The target is immunity protein 10 of a polymorphic toxin system from Pseudomonadota.

Target sequence: MSMVFGGYIVDADGYRHQLEAIMDPEELDVRGVLTSIGKGSGVIKMRCESESEGRPYELALYVESESFFLMLSEYDKDGEHVVRAMTDLNSKNELVSILGEMYPARAVTHDVEIVCSIFIEFARSGNVSVDIMA

Starting minibinder sequence: MKELVEIRGTFSYTPPDDPDEEREQEVDFLIPRDPDSNNVVQFNFFDDDPDLDEIIQSADVIDSLRTEEGVRAFFEERGGEIVSERLIRIN

Predicted structure:
């Protein structure tokens, strides 16, 4: 299973910095990239390059000021694109702004360690637990 | 419910320092379906390509990329191909 990991980070001056793509990233690669975001913003993606019917093909992170929104893209059994996101049934009805868009707070984490663990799970297994992303 | 569209496509361009080279890249854009959105234009590609970065972020291009219509026009104007368009719904 081949994975590409990359994306961009926006620095304090608002300048977009494209990251060098990492093929078959290891845990340290994931942690290195995600910790380099700090309190900045950006879009970080991991894409599975092998053909995969009926399973996830891309995990995407949208981040701003330590607010993290994750999307897991997959094909359903009919071949349609569907997206899974983090969910928390006990979240309050709040909105969080990330990159100029408002997302429900129940789908946003503020803990980069949770984000790292999800990316590492995806890199190793090609999926994420439905208990975490549905 | 929040709705966004991801448009992924390819296009070819000539690097400014090499008029005989043709380079093809794949780029994806994430566009909200709210026309009044003040979103930061969200685009991604995996290769480290500063020429592509400059093309997309130029003053006469970047603002048109805030809408689905503008992104489709971006690819069409450059002889590109849209690979996929995906509707994303977040509860």
């Amino acid at each position: 299973m081949s994975m590409v990991f990359g994306g961009y980070i926006v620095d304090a001056d608002g300048y977009r910095h494209q990251l060098e793509a990492i093929m078959d990233p290891e845990e340290l690669d994931v942690r290195g990239v995600l910790t380099s975001i700090g309190k900045g913003s950006g879009v970080i993606k991991m894409r599975c390059e092998s053909e995969s019917e009926g399973r996830p093909y891309e995990l995407a992170l949208y981040v701003e000021s330590e607010s993290f929104f994750l999307m897991l893209s997959e094909y359903d059994k009919d071949g349609e694109h569907v997206v899974r996101a983090m969910t928390d049934l006990n979240s309050k009805n709040e909105l969080v702004s990330i990159l100029g868009e408002m997302y429900p707070a129940r789908a946003v984490t503020h803990d980069v360690e949770i984000v790292c663990s999800i990316f590492i799970e995806f890199a190793r297994s090609g999926n994420v637990s439905v208990d975490i992303m549905a | 419910m929040k709705e966004l569209v991801e448009i992924r496509g390819t296009f070819s361009y000539t690097p400014p320092d090499d008029p005989d080279e043709e380079r093809e890249q794949e780029v994806d854009f994430l566009i909200p379906r709210d026309p009044d959105s003040n979103n930061v234009v969200q685009f991604n590609f995996f290769d480290d390509d500063p020429d592509l970065d400059e093309i997309i972020q130029s003053a006469d291009v970047i603002d048109s990329l805030r809408t689905e219509e503008g992104v489709r026009a971006f690819f069409e104007e450059r002889g590109g191909e849209i690979v996929s368009e995906r509707l994303i719904r977040i509860n």

All structures and binding effects described here are computed, not measured.

The first round makes the replacements P32H and N39I in the binder, and predicted affinity decreases. H32 adds a hydrogen bond to target E101, but I39 gives up the asparagine's packing against that glutamate. Binder V40 also loses its backbone hydrogen bond to target L99, which may outweigh the gain. The starting design remains the parent.

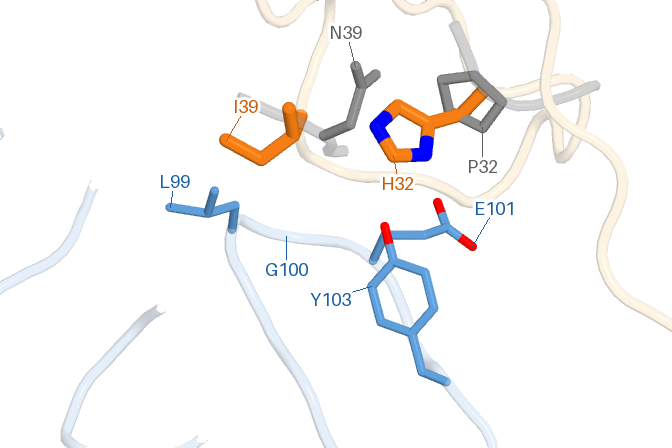
P32H and N39I near target L99, G100, E101 and Y103, with old side chains in gray, new ones in orange and target residues in blue. Only one of the repeated predictions is pictured each time, with dashes for its possible hydrogen bonds; the text goes by what most predictions agree on, which may be fewer bonds.

L4Y with F43L is expected to reduce affinity. In the parent, binder L4 grazes target Y103, while binder F43 lies against target R16 and hydrogen-bonds to it through the backbone. The variant cannot be placed reliably on the target, so contacts offer no explanation.

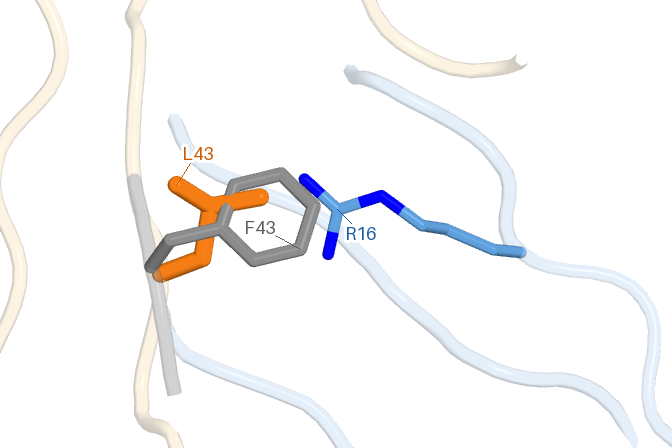
F43L beside target R16.

With F46Y and R86H, predicted affinity rises. Y46 keeps the phenylalanine's packing on target V4, F5, G6, K45 and R47, and its hydroxyl adds a hydrogen bond to target E58. On the binder's fourth strand, H86 retains packing and hydrogen bonding with target H81 while trading target Y57 for Y75. Either change could be responsible, and both pass into the new parent.

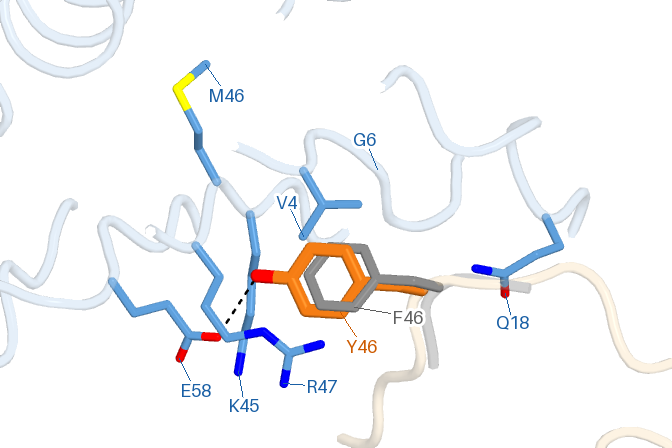
F46Y among target V4, G6, K45, R47 and E58.

The next pair, K2Y and Y46W, is predicted to be deleterious. Binder K2 forms a salt bridge with target E101 and a hydrogen bond to the backbone of target M102. Tyrosine hydrogen-bonds to E101 but makes neither original bond. W46 covers the same patch as Y46 without bonding to target E58, so lost polar contacts at either site may explain the result.

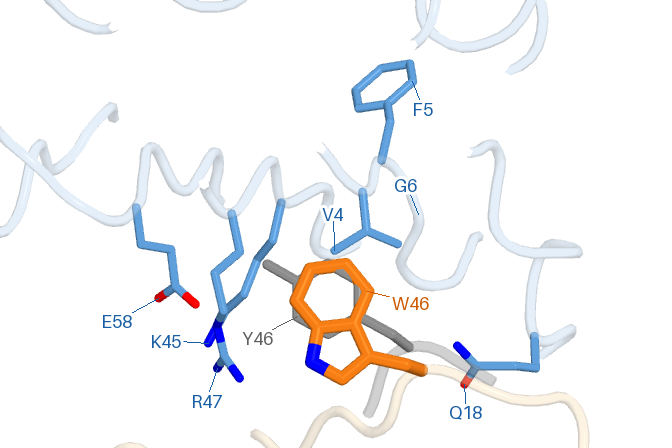
Y46W with target V4, F5, G6, K45, R47 and E58.

Predicted affinity falls sharply with L30F and H86K. F30 extends the leucine's contact with target Y62 to include M71. K86, however, turns from target Y75 to Y57 and no longer hydrogen-bonds to target H81. A flexible lysine may fit here less well than the histidine ring, though the added bulk at binder position 30 could also hurt.

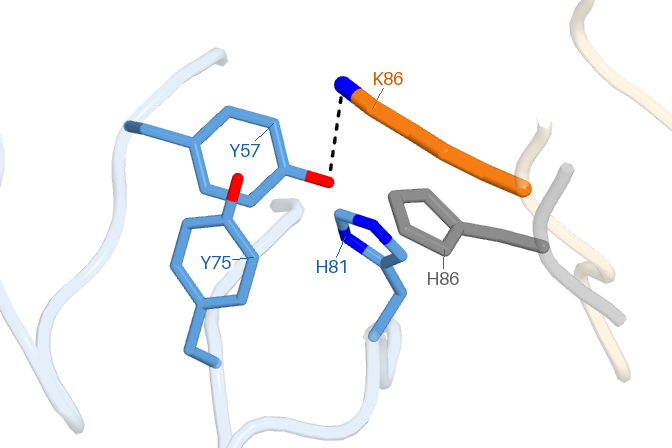
H86K near target Y57, Y75 and H81.

R8V together with F43Y is predicted to be neutral. Valine removes binder R8's salt bridge to target E58, but also takes a positive charge away from target K45 and R47. Y43 stays against target R16 and adds a hydrogen bond to it. Gains and losses may cancel, and neither replacement is kept.

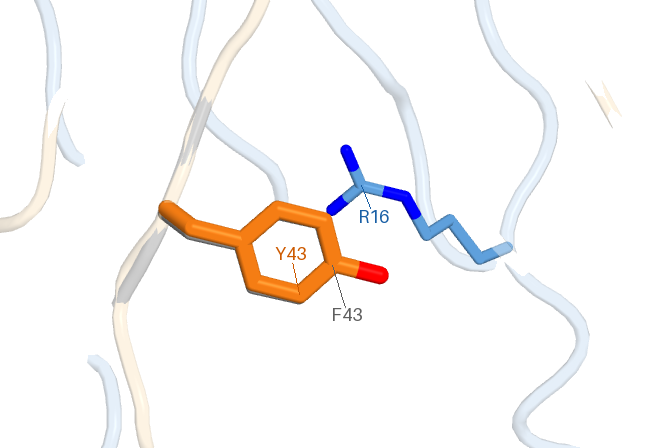
F43Y next to target R16.

L4Y returns alongside D53Q, and predicted affinity decreases greatly. In the binder's helix, Q53 hydrogen-bonds to target R16 but cannot reproduce the aspartate's salt bridge. Y4 packs on target E101 and Y103, while nearby binder K2 loses its bond to the M102 backbone. The extra packing apparently fails to make up for these polar losses.

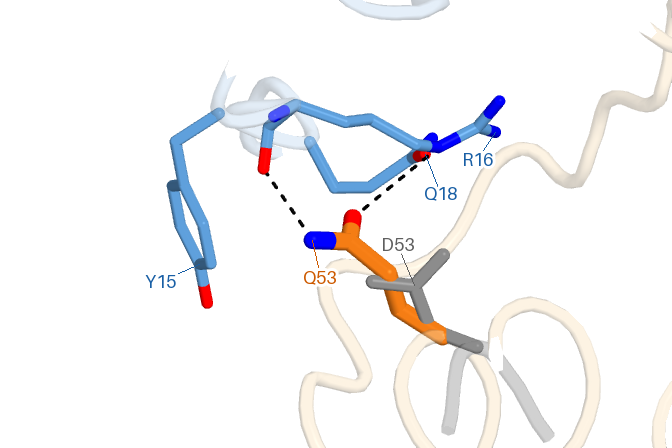
D53Q with target Y15, R16 and Q18.

Combining P32Q and Q42D is expected to reduce affinity considerably. Q32 rests against target E101 as proline does. D42 leaves target L99 and gains a hydrogen bond to target Y8 and a salt bridge to target K45. Binder E6 meanwhile loses its own bridge to K45, so the new acid may merely compete for a lysine that is already paired.

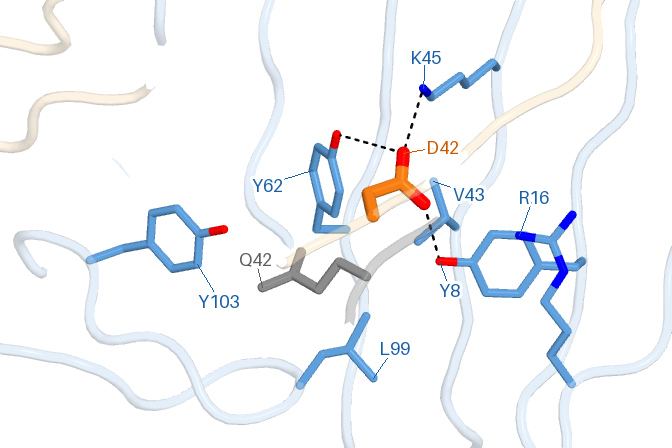
Q42D among target Y8, V43, K45, Y62 and L99.

D28S and L30M, both on the binder's second strand, leave predicted affinity about unchanged. Serine substitutes a hydrogen bond for the salt bridge to target K45. Methionine only brushes target Y62 and M71, whereas leucine packs against Y62. These lighter contacts seem to be tolerated, but the parent stays as it is.

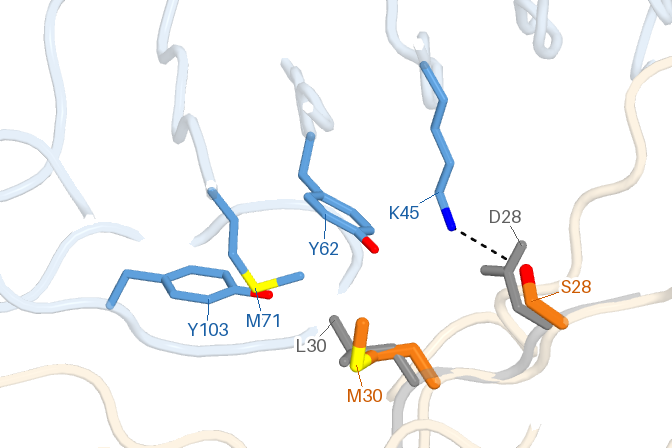
L30M and D28S near target K45, Y62 and M71.

The replacements K2R and D53E are predicted to be beneficial. R2 preserves the salt bridge to target E101 and the hydrogen bond to the M102 backbone. E53 keeps the salt bridge to target R16 and now packs against it too. Both retain their charge while changing reach, which plausibly improves the fit, although their effects cannot be separated. This design becomes the parent.

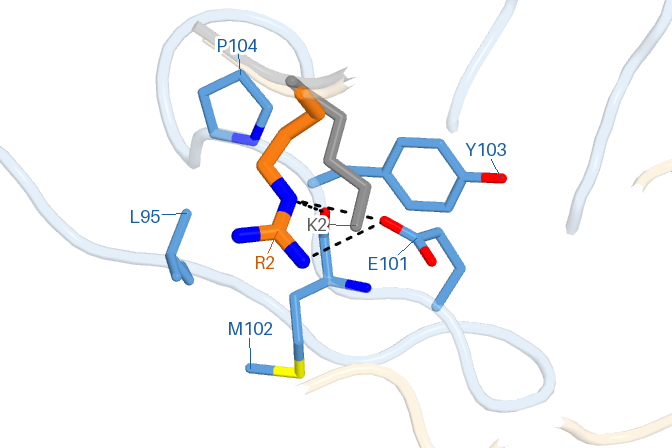
K2R beside target E101, M102, Y103 and P104.

After R8L and D28Q, predicted affinity falls steeply. L8 finds no lasting partner in place of target E58. Q28 hydrogen-bonds to target K45 and E58, but the bridges to K45 from binder positions 28 and 6 both disappear. Since positions 8 and 28 have each lost their charge in neutral rounds, the cost may come from disturbing several neighbouring charge pairs at once.

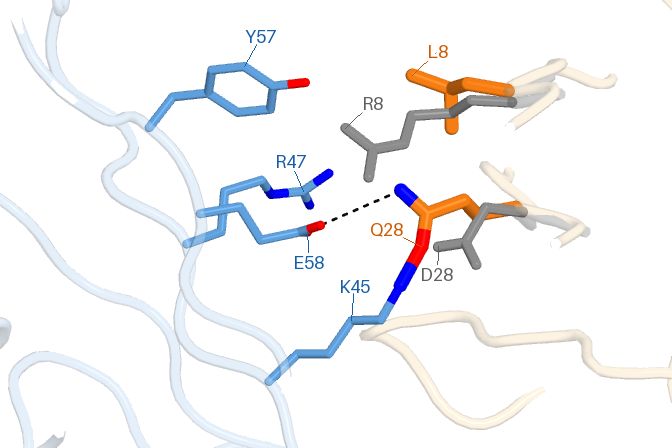
R8L and D28Q facing target K45, R47 and E58.

R8M paired with E53Q is also expected to reduce affinity substantially. M8 gives up the bridge to target E58 and scarcely reaches target R47. Q53 still lies against target R16, with a hydrogen bond replacing the salt bridge. Glutamine here has now accompanied two large predicted losses, suggesting that the negative charge matters in this pose.

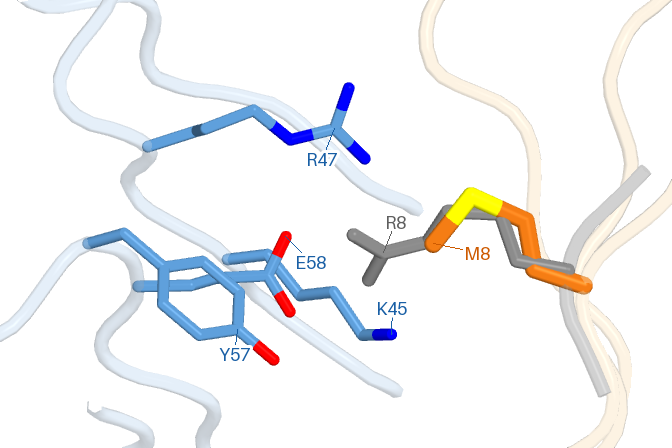
R8M near target K45, R47 and E58.

Next come R2F and L4K on the binder's first strand, and predicted affinity decreases markedly. F2 packs along target M102, Y103 and P104 but cannot form the arginine's salt bridge or hydrogen bond. K4 lies against target E101 and Y103 without forming a replacement bridge. As with K2Y, an aromatic ring seems a poor substitute for the positive charge.

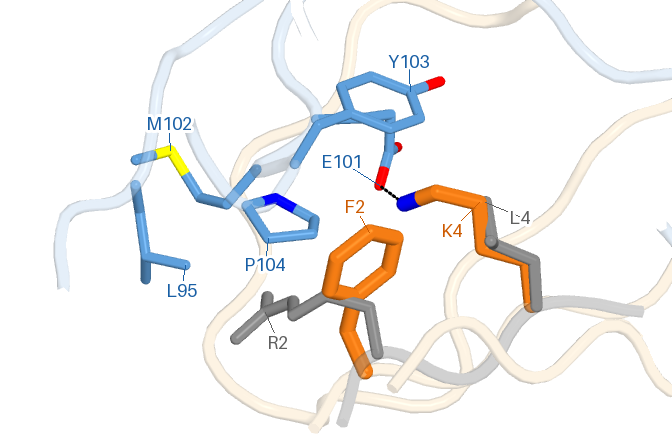
R2F and L4K with target E101, M102, Y103 and P104.

L4V with D28N is predicted to be strongly deleterious. The shorter valine hardly reaches target E101, and binder R2 loses its bond to the M102 backbone. N28 gives up the salt bridge to target K45 without the hydrogen bond that serine makes there. Two parts of the interface loosen together, and either could account for the loss.

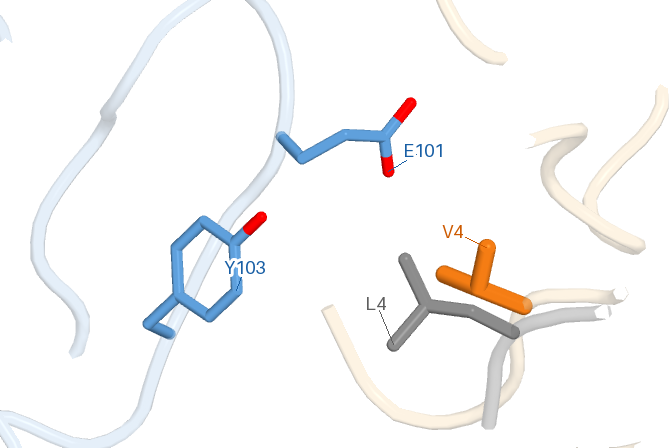
L4V next to target E101 and Y103.

For E26Y and F45T, predicted affinity falls a long way. Y26 has no consistent target contact, whereas glutamate forms a salt bridge with target R47. In the binder's loop, F45 packs on target Q18 and hydrogen-bonds to it through the backbone, but threonine barely makes contact. Each replacement removes an interaction, and both probably contribute.

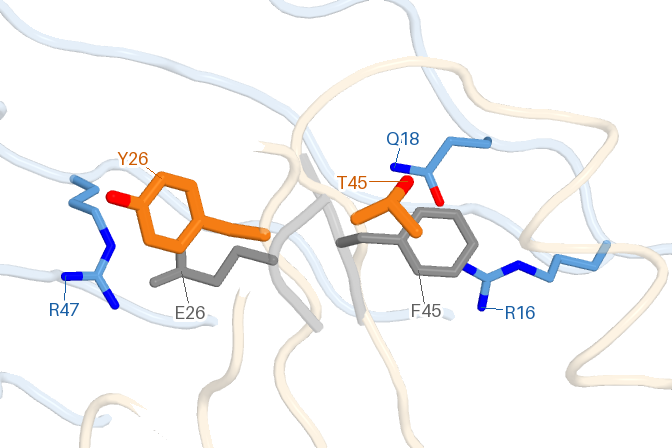
F45T and E26Y near target R16, Q18 and R47.

Introducing Q42Y and N44Q is expected to enhance affinity. Y42 leaves the backbone of target L99 to pack on target R16, hydrogen-bonding to it through both backbone and side chain. Q44 moves from target K45 to form a backbone hydrogen bond with target Q18.

The pose shifts as well. Binder F43 now lies over target G6, G7, V43, I44 and K45, binder F45 takes the patch formerly held by Y46, and Y46 moves to target A21. Glycines have no side chain, so they plausibly leave room for rings to lie close to the target's sheet. The predicted gain may reflect this whole rearrangement, and both replacements enter the parent.

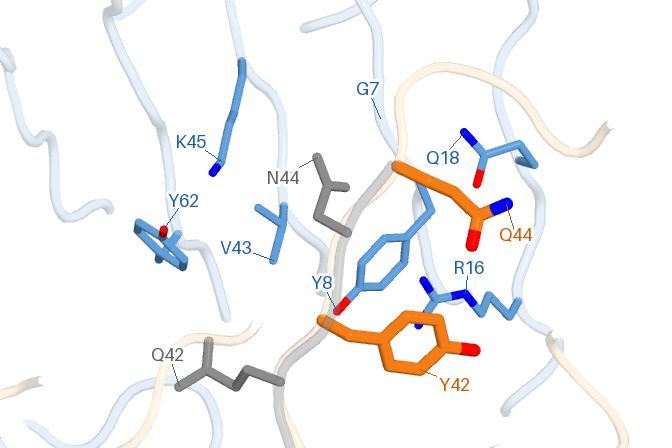
Q42Y and N44Q among target G7, Y8, R16, Q18, K45 and Y62.

With L30V and H86Q, predicted affinity decreases sharply. Valine is too short to keep the leucine's close contact with target Y62. Q86 still hydrogen-bonds to target Y75 but no longer to H81, a bond that lysine also fails to make. Binder F45 additionally loses its backbone bond to target Q18, so the disturbance appears to spread beyond the replaced residues.

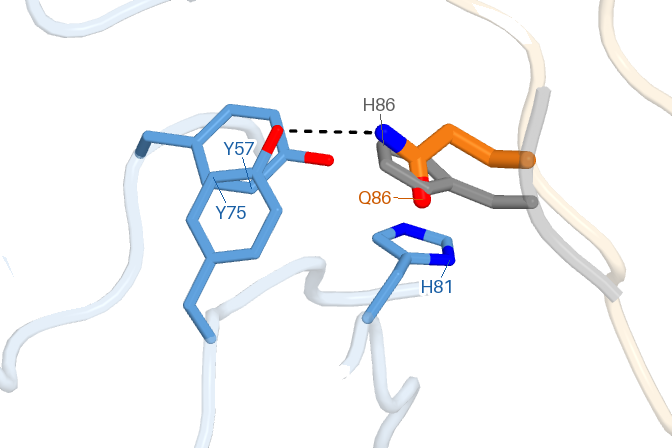
H86Q beside target Y57, Y75 and H81.

R8M, this time with F45S, is predicted to be highly deleterious. M8 again forfeits the bridge to target E58. S45 keeps the backbone bond to target Q18 but loses the ring's packing on target V4, F5, G6, K45 and R47. Binder Y46 moves onto part of that patch, apparently without compensating. Together with F45T, this suggests that a small polar residue suits position 45 poorly.

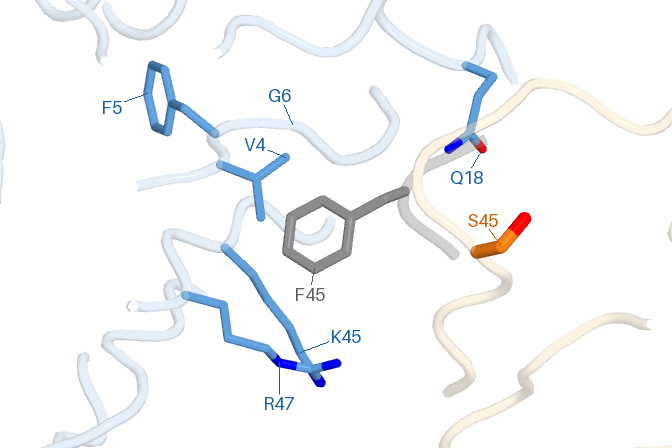
F45S with target V4, F5, G6, Q18, K45 and R47.

Y42E and H86N are expected to reduce affinity greatly. E42 abandons target R16 for target Y8 and V43, despite the arginine's opposite charge. As with Q42D, binder E6 loses its bridge to target K45. N86 touches target H81 but hydrogen-bonds to neither it nor Y75. Either set of losses could explain the result, and the parent is retained.

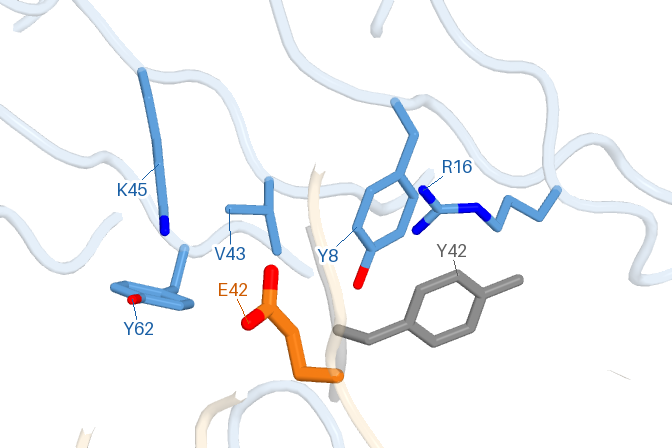
Y42E near target Y8, R16, V43, K45 and Y62.

The best design overall carries K2R, Q42Y, N44Q, F46Y, D53E and R86H. Its predicted affinity is far higher than that of the starting design, and its interface is modelled with confidence.

Final sequence: MRELVEIRGTFSYTPPDDPDEEREQEVDFLIPRDPDSNNVVYFQFYDDDPDLEEIIQSADVIDSLRTEEGVRAFFEERGGEIVSEHLIRIN

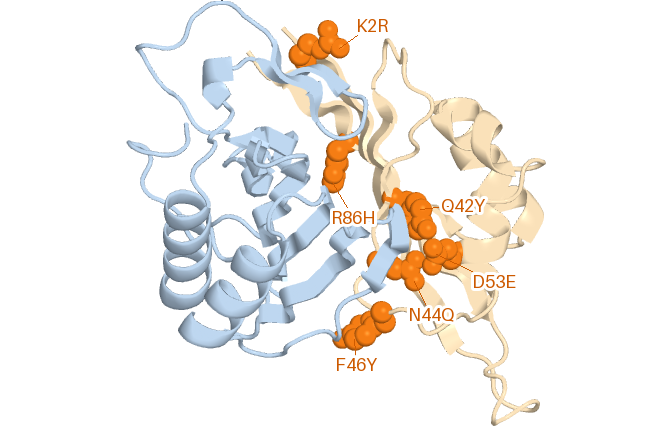
The final complex, with the target in pale blue, the binder in pale orange and side chains that differ from the start as orange spheres.

The predictions favor a binder that covers the target's sheet with aromatic rings and pairs its exposed charges, though every replacement was tested with a partner and individual roles are inferred. At the centre, binder F43 and F45 cover the surface around target G6 and K45, Y42 holds target R16, and the binder backbone bonds to target R16 and Q18.

Around that centre, the predictions favor a positive residue at binder position 2 for target E101, and acids at 6, 26 and 28 for target K45 and R47, although serine appears tolerable at 28. Binder R8 is best kept opposite target E58. Histidine suits position 86, where it bonds to both target Y75 and H81. Leucine fits positions 4 and 30, and binder I88 and I90, never varied, pack on target M71 and V83, and on F69 and P104, respectively. Y46 and E53 arrive with predicted gains, but their bonds to target E58 and R16 belong to the earlier pose.

The predictions argue against aromatic residues at binder position 2, acids at 42, small polar residues at 45, glutamine at 53, and lysine or amides at 86. They also warn against adding a contact at the expense of established ones nearby.